# Substitutions in an antibody Fv against a molybdopterin synthase subunit

The target was the molybdopterin synthase sulfur carrier subunit from Gammaproteobacteria.

Target sequence: MITVLFFAKYRELLGTEQLQLEAESFSSVRDIAQHLSQQGSEWHSIFEQANTMVAVNQKMAKLDSPIQDGDELAFFPPVTGG

Starting Fv, numbered sequentially along each chain: VH: EVQLEQSGAELMKPGASVKISCKATGYTFTNNDSEWIKQRPGHSLEWIGEIDIEDGSAYYNEKVKGKVTFTADASSNTAYMQLSSLTSEDSAVYYCARNYDNTVYWGQGTTLTVSS VL: DIELTQSPATLSVTPGDSVSLSCRASQSVDFFLHWYQQKSHESPRLLIKYTDELDSGIPSRFSGSGSGTDFTLSINSVETEDFGVYFCQQGLELPYTFGGGTKLDIK

This is the structural model for those sequences.
Amino acid sequence: MITVLFFAKYRELLGTEQLQLEAESFSSVRDIAQHLSQQGSEWHSIFEQANTMVAVNQKMAKLDSPIQDGDELAFFPPVTGG
Amino acid sequence: EVQLEQSGAELMKPGASVKISCKATGYTFTNNDSEWIKQRPGHSLEWIGEIDIEDGSAYYNEKVKGKVTFTADASSNTAYMQLSSLTSEDSAVYYCARNYDNTVYWGQGTTLTVSS
Amino acid sequence: DIELTQSPATLSVTPGDSVSLSCRASQSVDFFLHWYQQKSHESPRLLIKYTDELDSGIPSRFSGSGSGTDFTLSINSVETEDFGVYFCQQGLELPYTFGGGTKLDIK
């Protein structure tokens, strides 16, 4: 299983702070982002913007970053003045 | 050069309303969110909320419920914050801020003075 | 709301001294802790994001450390342009909150 966490306004927008995904269907952060973006308009809005940040196991990551079973992904907005 | 230009200082009476603007210039932003921050003299910073300039969606600090309304004009890349029913507690410097290129740009601040 | 407590409130130093500023959160903010500098009559300036990542253009004498609830901003060999107020801010959840600030004074 892969754990996906959401922070800040993404929690508010999606109404959830986490979800679980079957690891065998995904090999990279991009695969997960593409899958989640198709879940609805709120989900699409988060992942179609180039500025959404991602971390894997508490380290800053990129869309091409590989993922493995047991990984924890976090999606969050860029740092702002608030 | 990226710049956030805020509207000028305001001197207001209690009970009035005021609208502060924040215009972004310099080029295309990848983050559409405009943040609003309050700072009373000698005090810390307080996050008021944010608005997405393009779609108008907004998030407010619960502490400003009923006090603050955000609007935006996407064509001019300008965010607005309206404060209503002004009291002396609203006297502060108000900042707008936006992320660009993995850093944060701040407006110059707008001083609001509410006096009877 | 997540409360951030900064200490000390004021720190008086001579240029060339090294200092550490503390920020403690009322609950874990993971690594979503940012530091800002504000000089008199100026807008805040982002220094450090995500606990320990220097913002672009910030001198290497600044550094951040910590995790969870306890965070530190360190300045190695304070320069005259470093005097001002330093704020921490959590970005984990809404509403975003700031610490009360630490004033860095010359003496």

All structures and effects on binding described here came from computer prediction, not from laboratory measurement.

## 1. VL L92F

In the starting design, our first reference, VL Leu92 of CDR-L3 touched target Phe7 and formed a backbone-to-backbone hydrogen bond with target Ala8. Changing it to phenylalanine was predicted to be harmless. Both contacts survived, and the ring found no new partner.

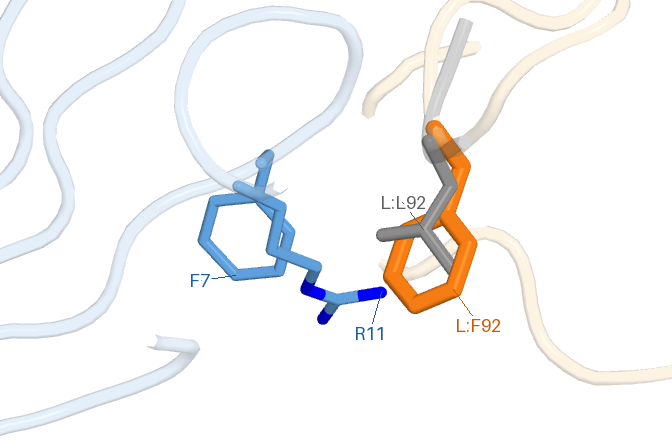
VL L92F near target Phe7 and Arg11, with the old side chain in gray, the new one in orange and target residues in blue. The close-ups each come from a single predicted structure, whose polar contacts are dashed; the text counts only contacts that most of the models share.

## 2. VL Y96K

VL Tyr96, also in CDR-L3, rested against target Ala8 and Gly82. The lysine mutant came out far behind in the prediction. It could not be placed reliably, perhaps because a flexible, charged chain is a poor cover for these small residues.

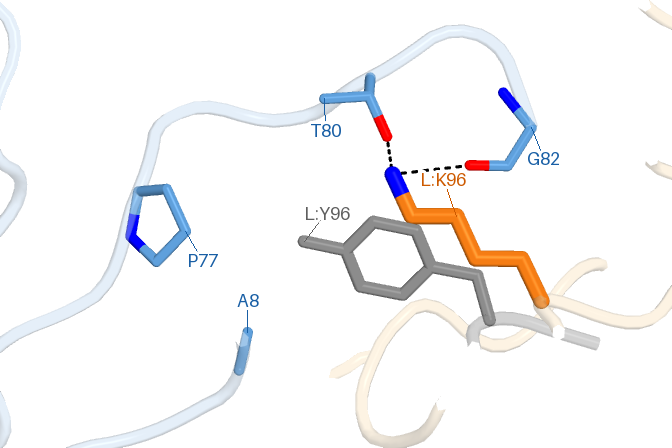
VL Y96K with target Ala8, Pro77, Thr80 and Gly82.

## 3. VL L94K

This substitution replaced a CDR-L3 leucine that lay against target Ala8 and Lys9. The mutant was expected to be a much weaker binder. Its position was uncertain, but repulsion from target Lys9 and lost nonpolar contact were plausible causes.

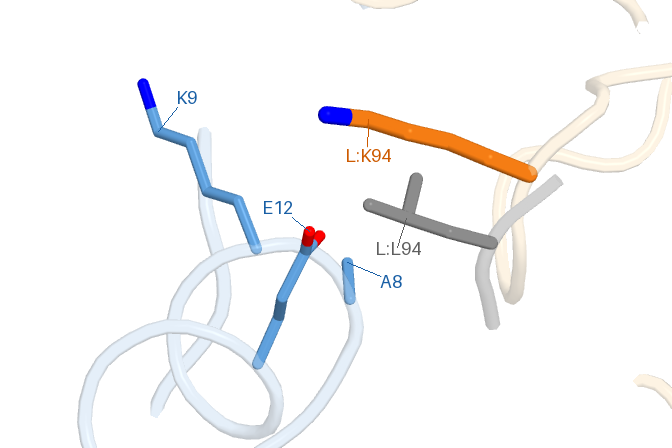
VL L94K beside target Ala8, Lys9 and Glu12.

## 4. VH Y59K

VH Tyr59 in CDR-H2 touched target Lys9 and Glu12. Lysine here was predicted to be harmful. No dependable binding mode emerged; the cost of a positive charge near target Lys9 may have outweighed any attraction to Glu12.

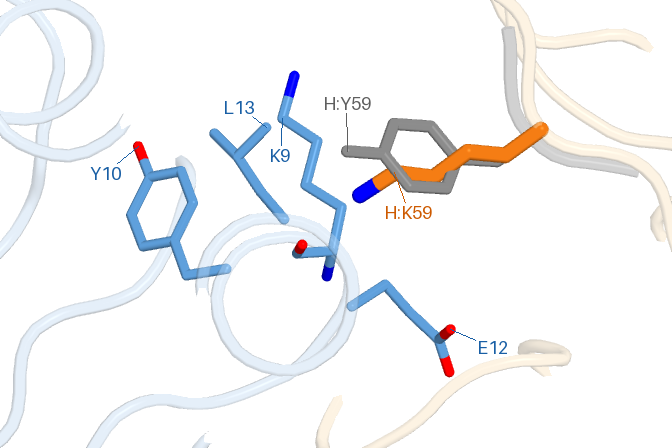
VH Y59K, laid onto the reference pose, with target Lys9, Tyr10, Glu12 and Leu13.

## 5. VL Y50I

In CDR-L2, VL Tyr50 leaned on target Phe76 and hydrogen-bonded to the backbone of target Val79. With isoleucine, the Fv was predicted to bind far worse. The modelled complex was unreliable, though isoleucine lacks both the ring and the hydroxyl that probably suited this site.

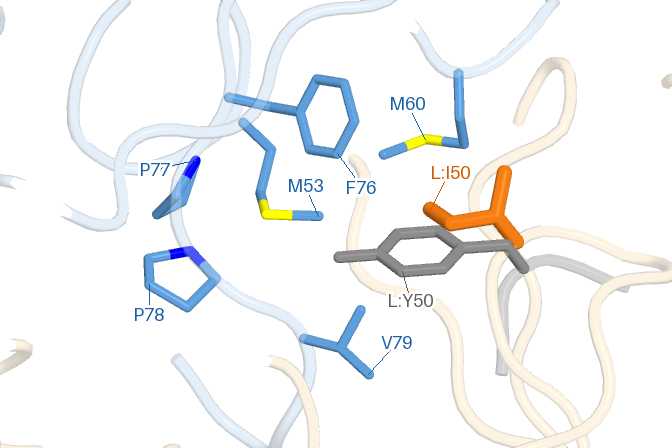
VL Y50I with target Met53, Met60, Phe76, Pro77, Pro78 and Val79.

## 6. VL H34M

VL His34 of CDR-L1 contacted target Val79. Swapping in methionine left predicted binding about the same. The new side chain met the same valine, suggesting that the histidine ring was not essential.

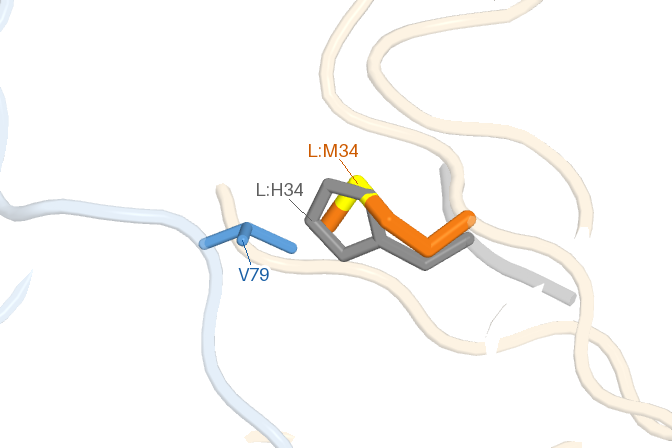
VL H34M next to target Val79.

## 7. VH N31Q

VH Asn31 in CDR-H1 sat against target Asn51. The glutamine mutant finished level with the reference in the prediction. The longer amide kept that contact and added none.

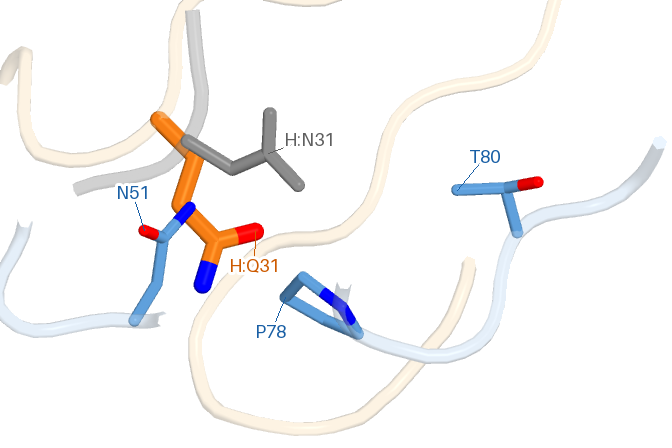
VH N31Q with target Asn51, Pro78 and Thr80.

## 8. VH Y59L

Here VH Tyr59, the neighbor of target Lys9 and Glu12, became leucine. The change was predicted to be harmless. Leucine still touched Lys9 but no longer reached Glu12. Taken with the lysine mutant, this suggested that an uncharged surface beside Lys9 mattered more than the ring.

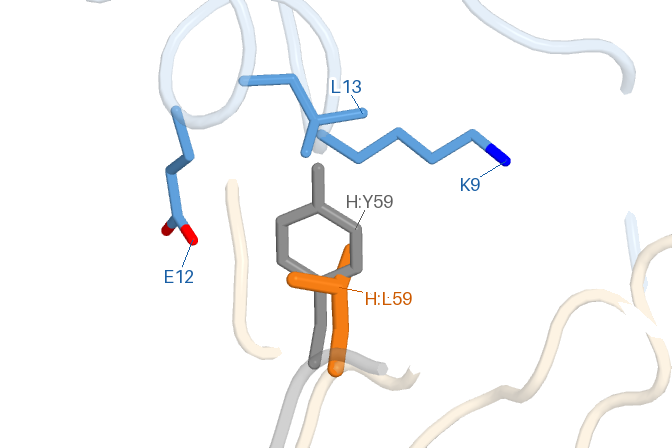
VH Y59L beside target Lys9, Glu12 and Leu13.

## 9. VL F31D

VL Phe31 in CDR-L1 covered target Ala55, Gln58, Met60 and Phe76. Aspartate in its place came out behind in the prediction. Where the mutant bound was unclear, but a short, charged side chain probably could not replace a ring on this largely hydrophobic patch.

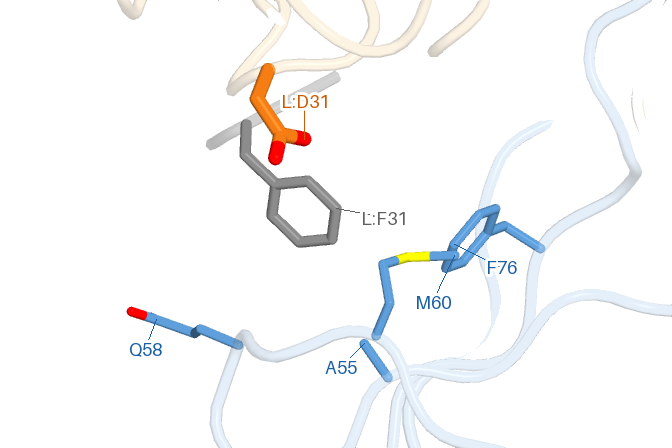
VL F31D with target Ala55, Gln58, Met60 and Phe76.

## 10. VL H34Q

This mutant put glutamine in place of VL His34, next to target Val79. It was predicted to bind about as well as the reference. Glutamine kept the contact, as methionine had, so similar bulk seemed to be enough regardless of polarity.

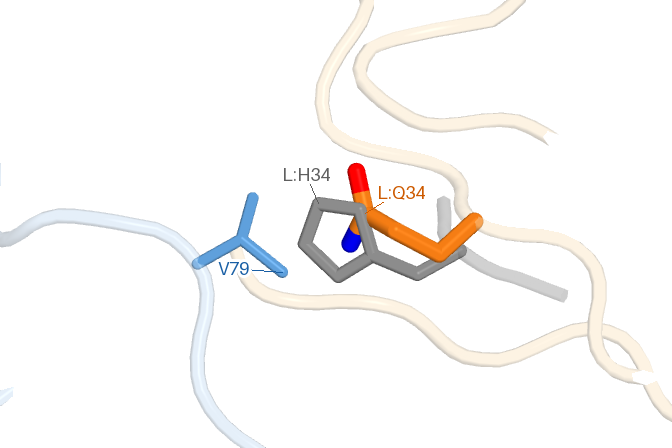
VL H34Q next to target Val79.

## 11. VH N31T

Threonine replaced VH Asn31, which touched target Asn51. The prediction showed no real change. Threonine formed a hydrogen bond to that asparagine, but such a bond may be worth little where water can do the same job. The starting design remained the reference.

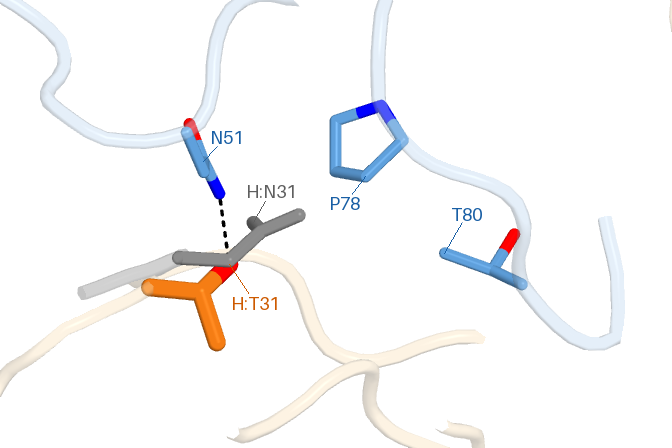
VH N31T with target Asn51, Pro78 and Thr80.

## 12. VL D30Y

VL Asp30 in CDR-L1 only grazed target Gln58. Tyrosine was predicted to be helpful, and this mutant became the reference. The ring lay against target Phe7 and Gln58, while VL Leu94 picked up a contact with target Glu12. The gain likely came from covering an aromatic surface that aspartate had not reached.

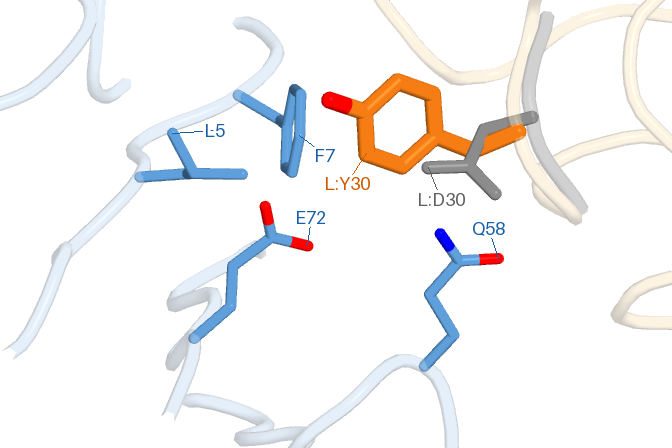
VL D30Y with target Leu5, Phe7, Gln58 and Glu72.

## 13. VL Y96S

On the D30Y background, serine replaced VL Tyr96, which bordered target Ala8 and Gly82. The mutant was expected to be a weaker binder.

Serine touched only Gly82, and contacts along the target's C-terminal tail shifted. VH Glu35 gained a hydrogen bond to target Thr80 and a contact with Gly82, and VH Asn99 reached Thr80. However, VH Ile37 and Trp106 lost target Gly81, and VL Tyr36 lost its hydrogen bond to the Thr80 backbone. Since lysine had also fallen behind, the tyrosine ring probably helped seat the tail.

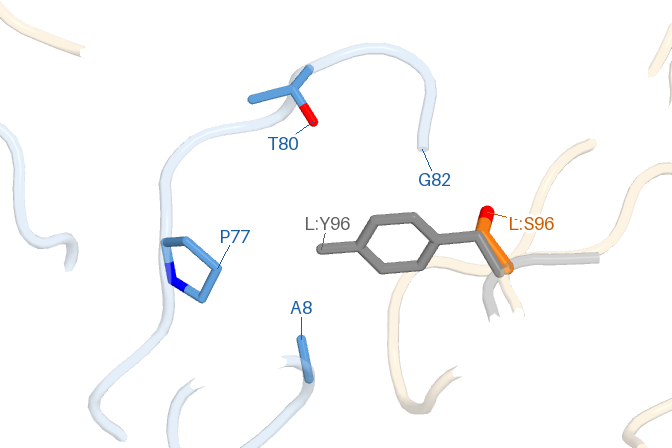
VL Y96S with target Ala8, Pro77, Thr80 and Gly82.

## 14. VL F32L

VL Phe32 in CDR-L1 touched target Phe7 and Phe76. The leucine mutant came out far ahead in the prediction and became the reference, carrying D30Y with it.

Leucine kept both partners, while VL Tyr50 gained target Met60 and stopped resting against target Val79. These small shifts did not explain so large an effect, although leucine may simply have fitted the two target rings better.

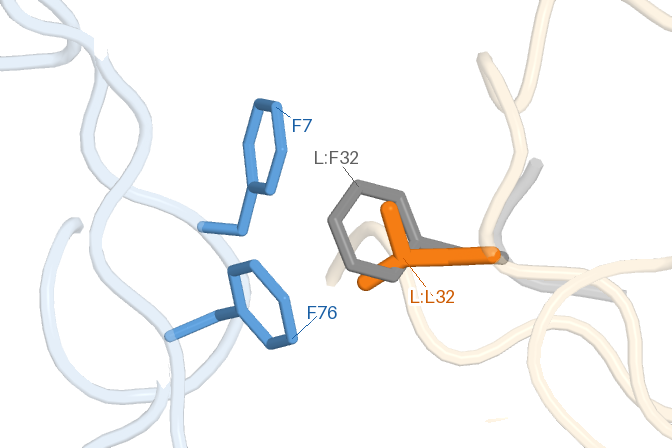
VL F32L with target Phe7 and Phe76.

## 15. VL L92A

VL Leu92, with its contact to target Phe7 and its backbone bond to target Ala8, was shortened to alanine. This mutant was predicted to bind better, so L92A joined D30Y and F32L in the reference.

Both interactions remained. VH Ile37 also reached target Gly82, and VL Tyr50 settled against target Val79 again. Phenylalanine had been neutral in the starting design, so bulk was apparently tolerated but unnecessary; removing it here may have let the surfaces fit more closely.

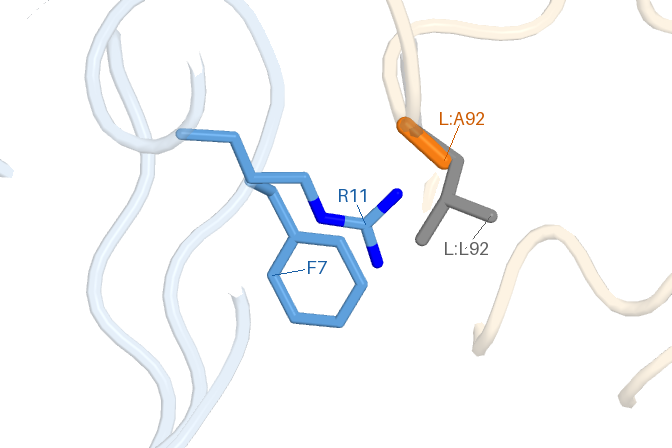
VL L92A near target Phe7 and Arg11.

## 16. VL E93N

VL Glu93 in CDR-L3 formed a salt bridge with target Arg11. Asparagine was predicted to be harmless but no improvement, so the reference kept glutamate. A hydrogen bond to the same arginine replaced the salt bridge, suggesting that a neutral polar partner was sufficient.

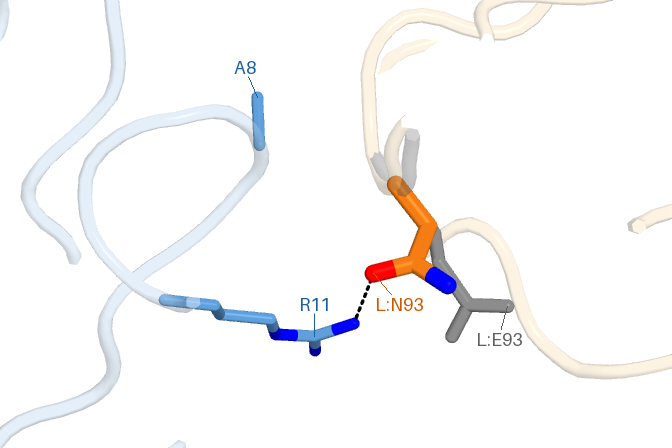
VL E93N with target Ala8 and Arg11.

## The final design

The best design carried VL D30Y, F32L and L92A, and was predicted to bind far better than the start, with a confidently modelled interface. In this complex, VL Tyr30 touched target Leu5, Phe7, Gln58, Glu72 and Ala74, and hydrogen-bonded to Glu72.

Final sequence: VH: EVQLEQSGAELMKPGASVKISCKATGYTFTNNDSEWIKQRPGHSLEWIGEIDIEDGSAYYNEKVKGKVTFTADASSNTAYMQLSSLTSEDSAVYYCARNYDNTVYWGQGTTLTVSS VL: DIELTQSPATLSVTPGDSVSLSCRASQSVYFLLHWYQQKSHESPRLLIKYTDELDSGIPSRFSGSGSGTDFTLSINSVETEDFGVYFCQQGAELPYTFGGGTKLDIK

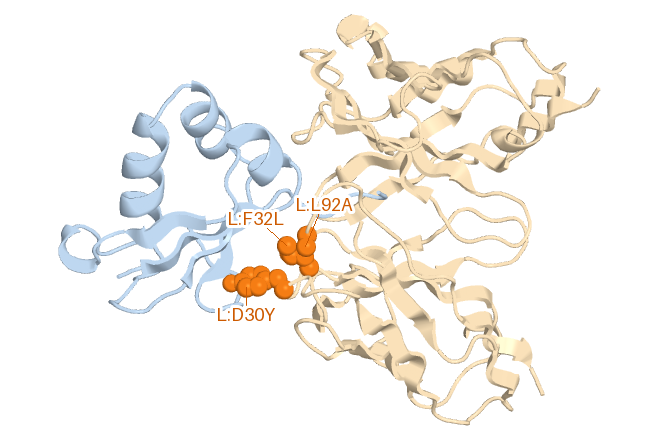
The whole final complex, with the target in pale blue, the Fv in pale orange and side chains that differ from the start as orange spheres.

## What this target wants

The predictions favored well-fitted hydrophobic cover around target Phe7, Met60 and Phe76: aromatic rings at VL positions 30, 31 and 50, leucine at 32, and a small residue at 92 that kept the backbone bond to target Ala8. Tyrosine at VL 50 also supplied a hydrogen bond to the target Val79 backbone.

The target's tail, Thr80 to Gly82, sat among framework residues from both chains and was best served by tyrosine at VL 96. Target Lys9 paired with VH Asp33 and Glu50, neither of which was varied, and favored uncharged neighbors at VH 59 and VL 94. VH 31, VL 34 and VL 93 tolerated the alternatives tried without gaining from them.

The predictions argued against lysine near target Ala8 and Lys9, aspartate on the hydrophobic patch, and giving up the tyrosines at VL 50 and 96.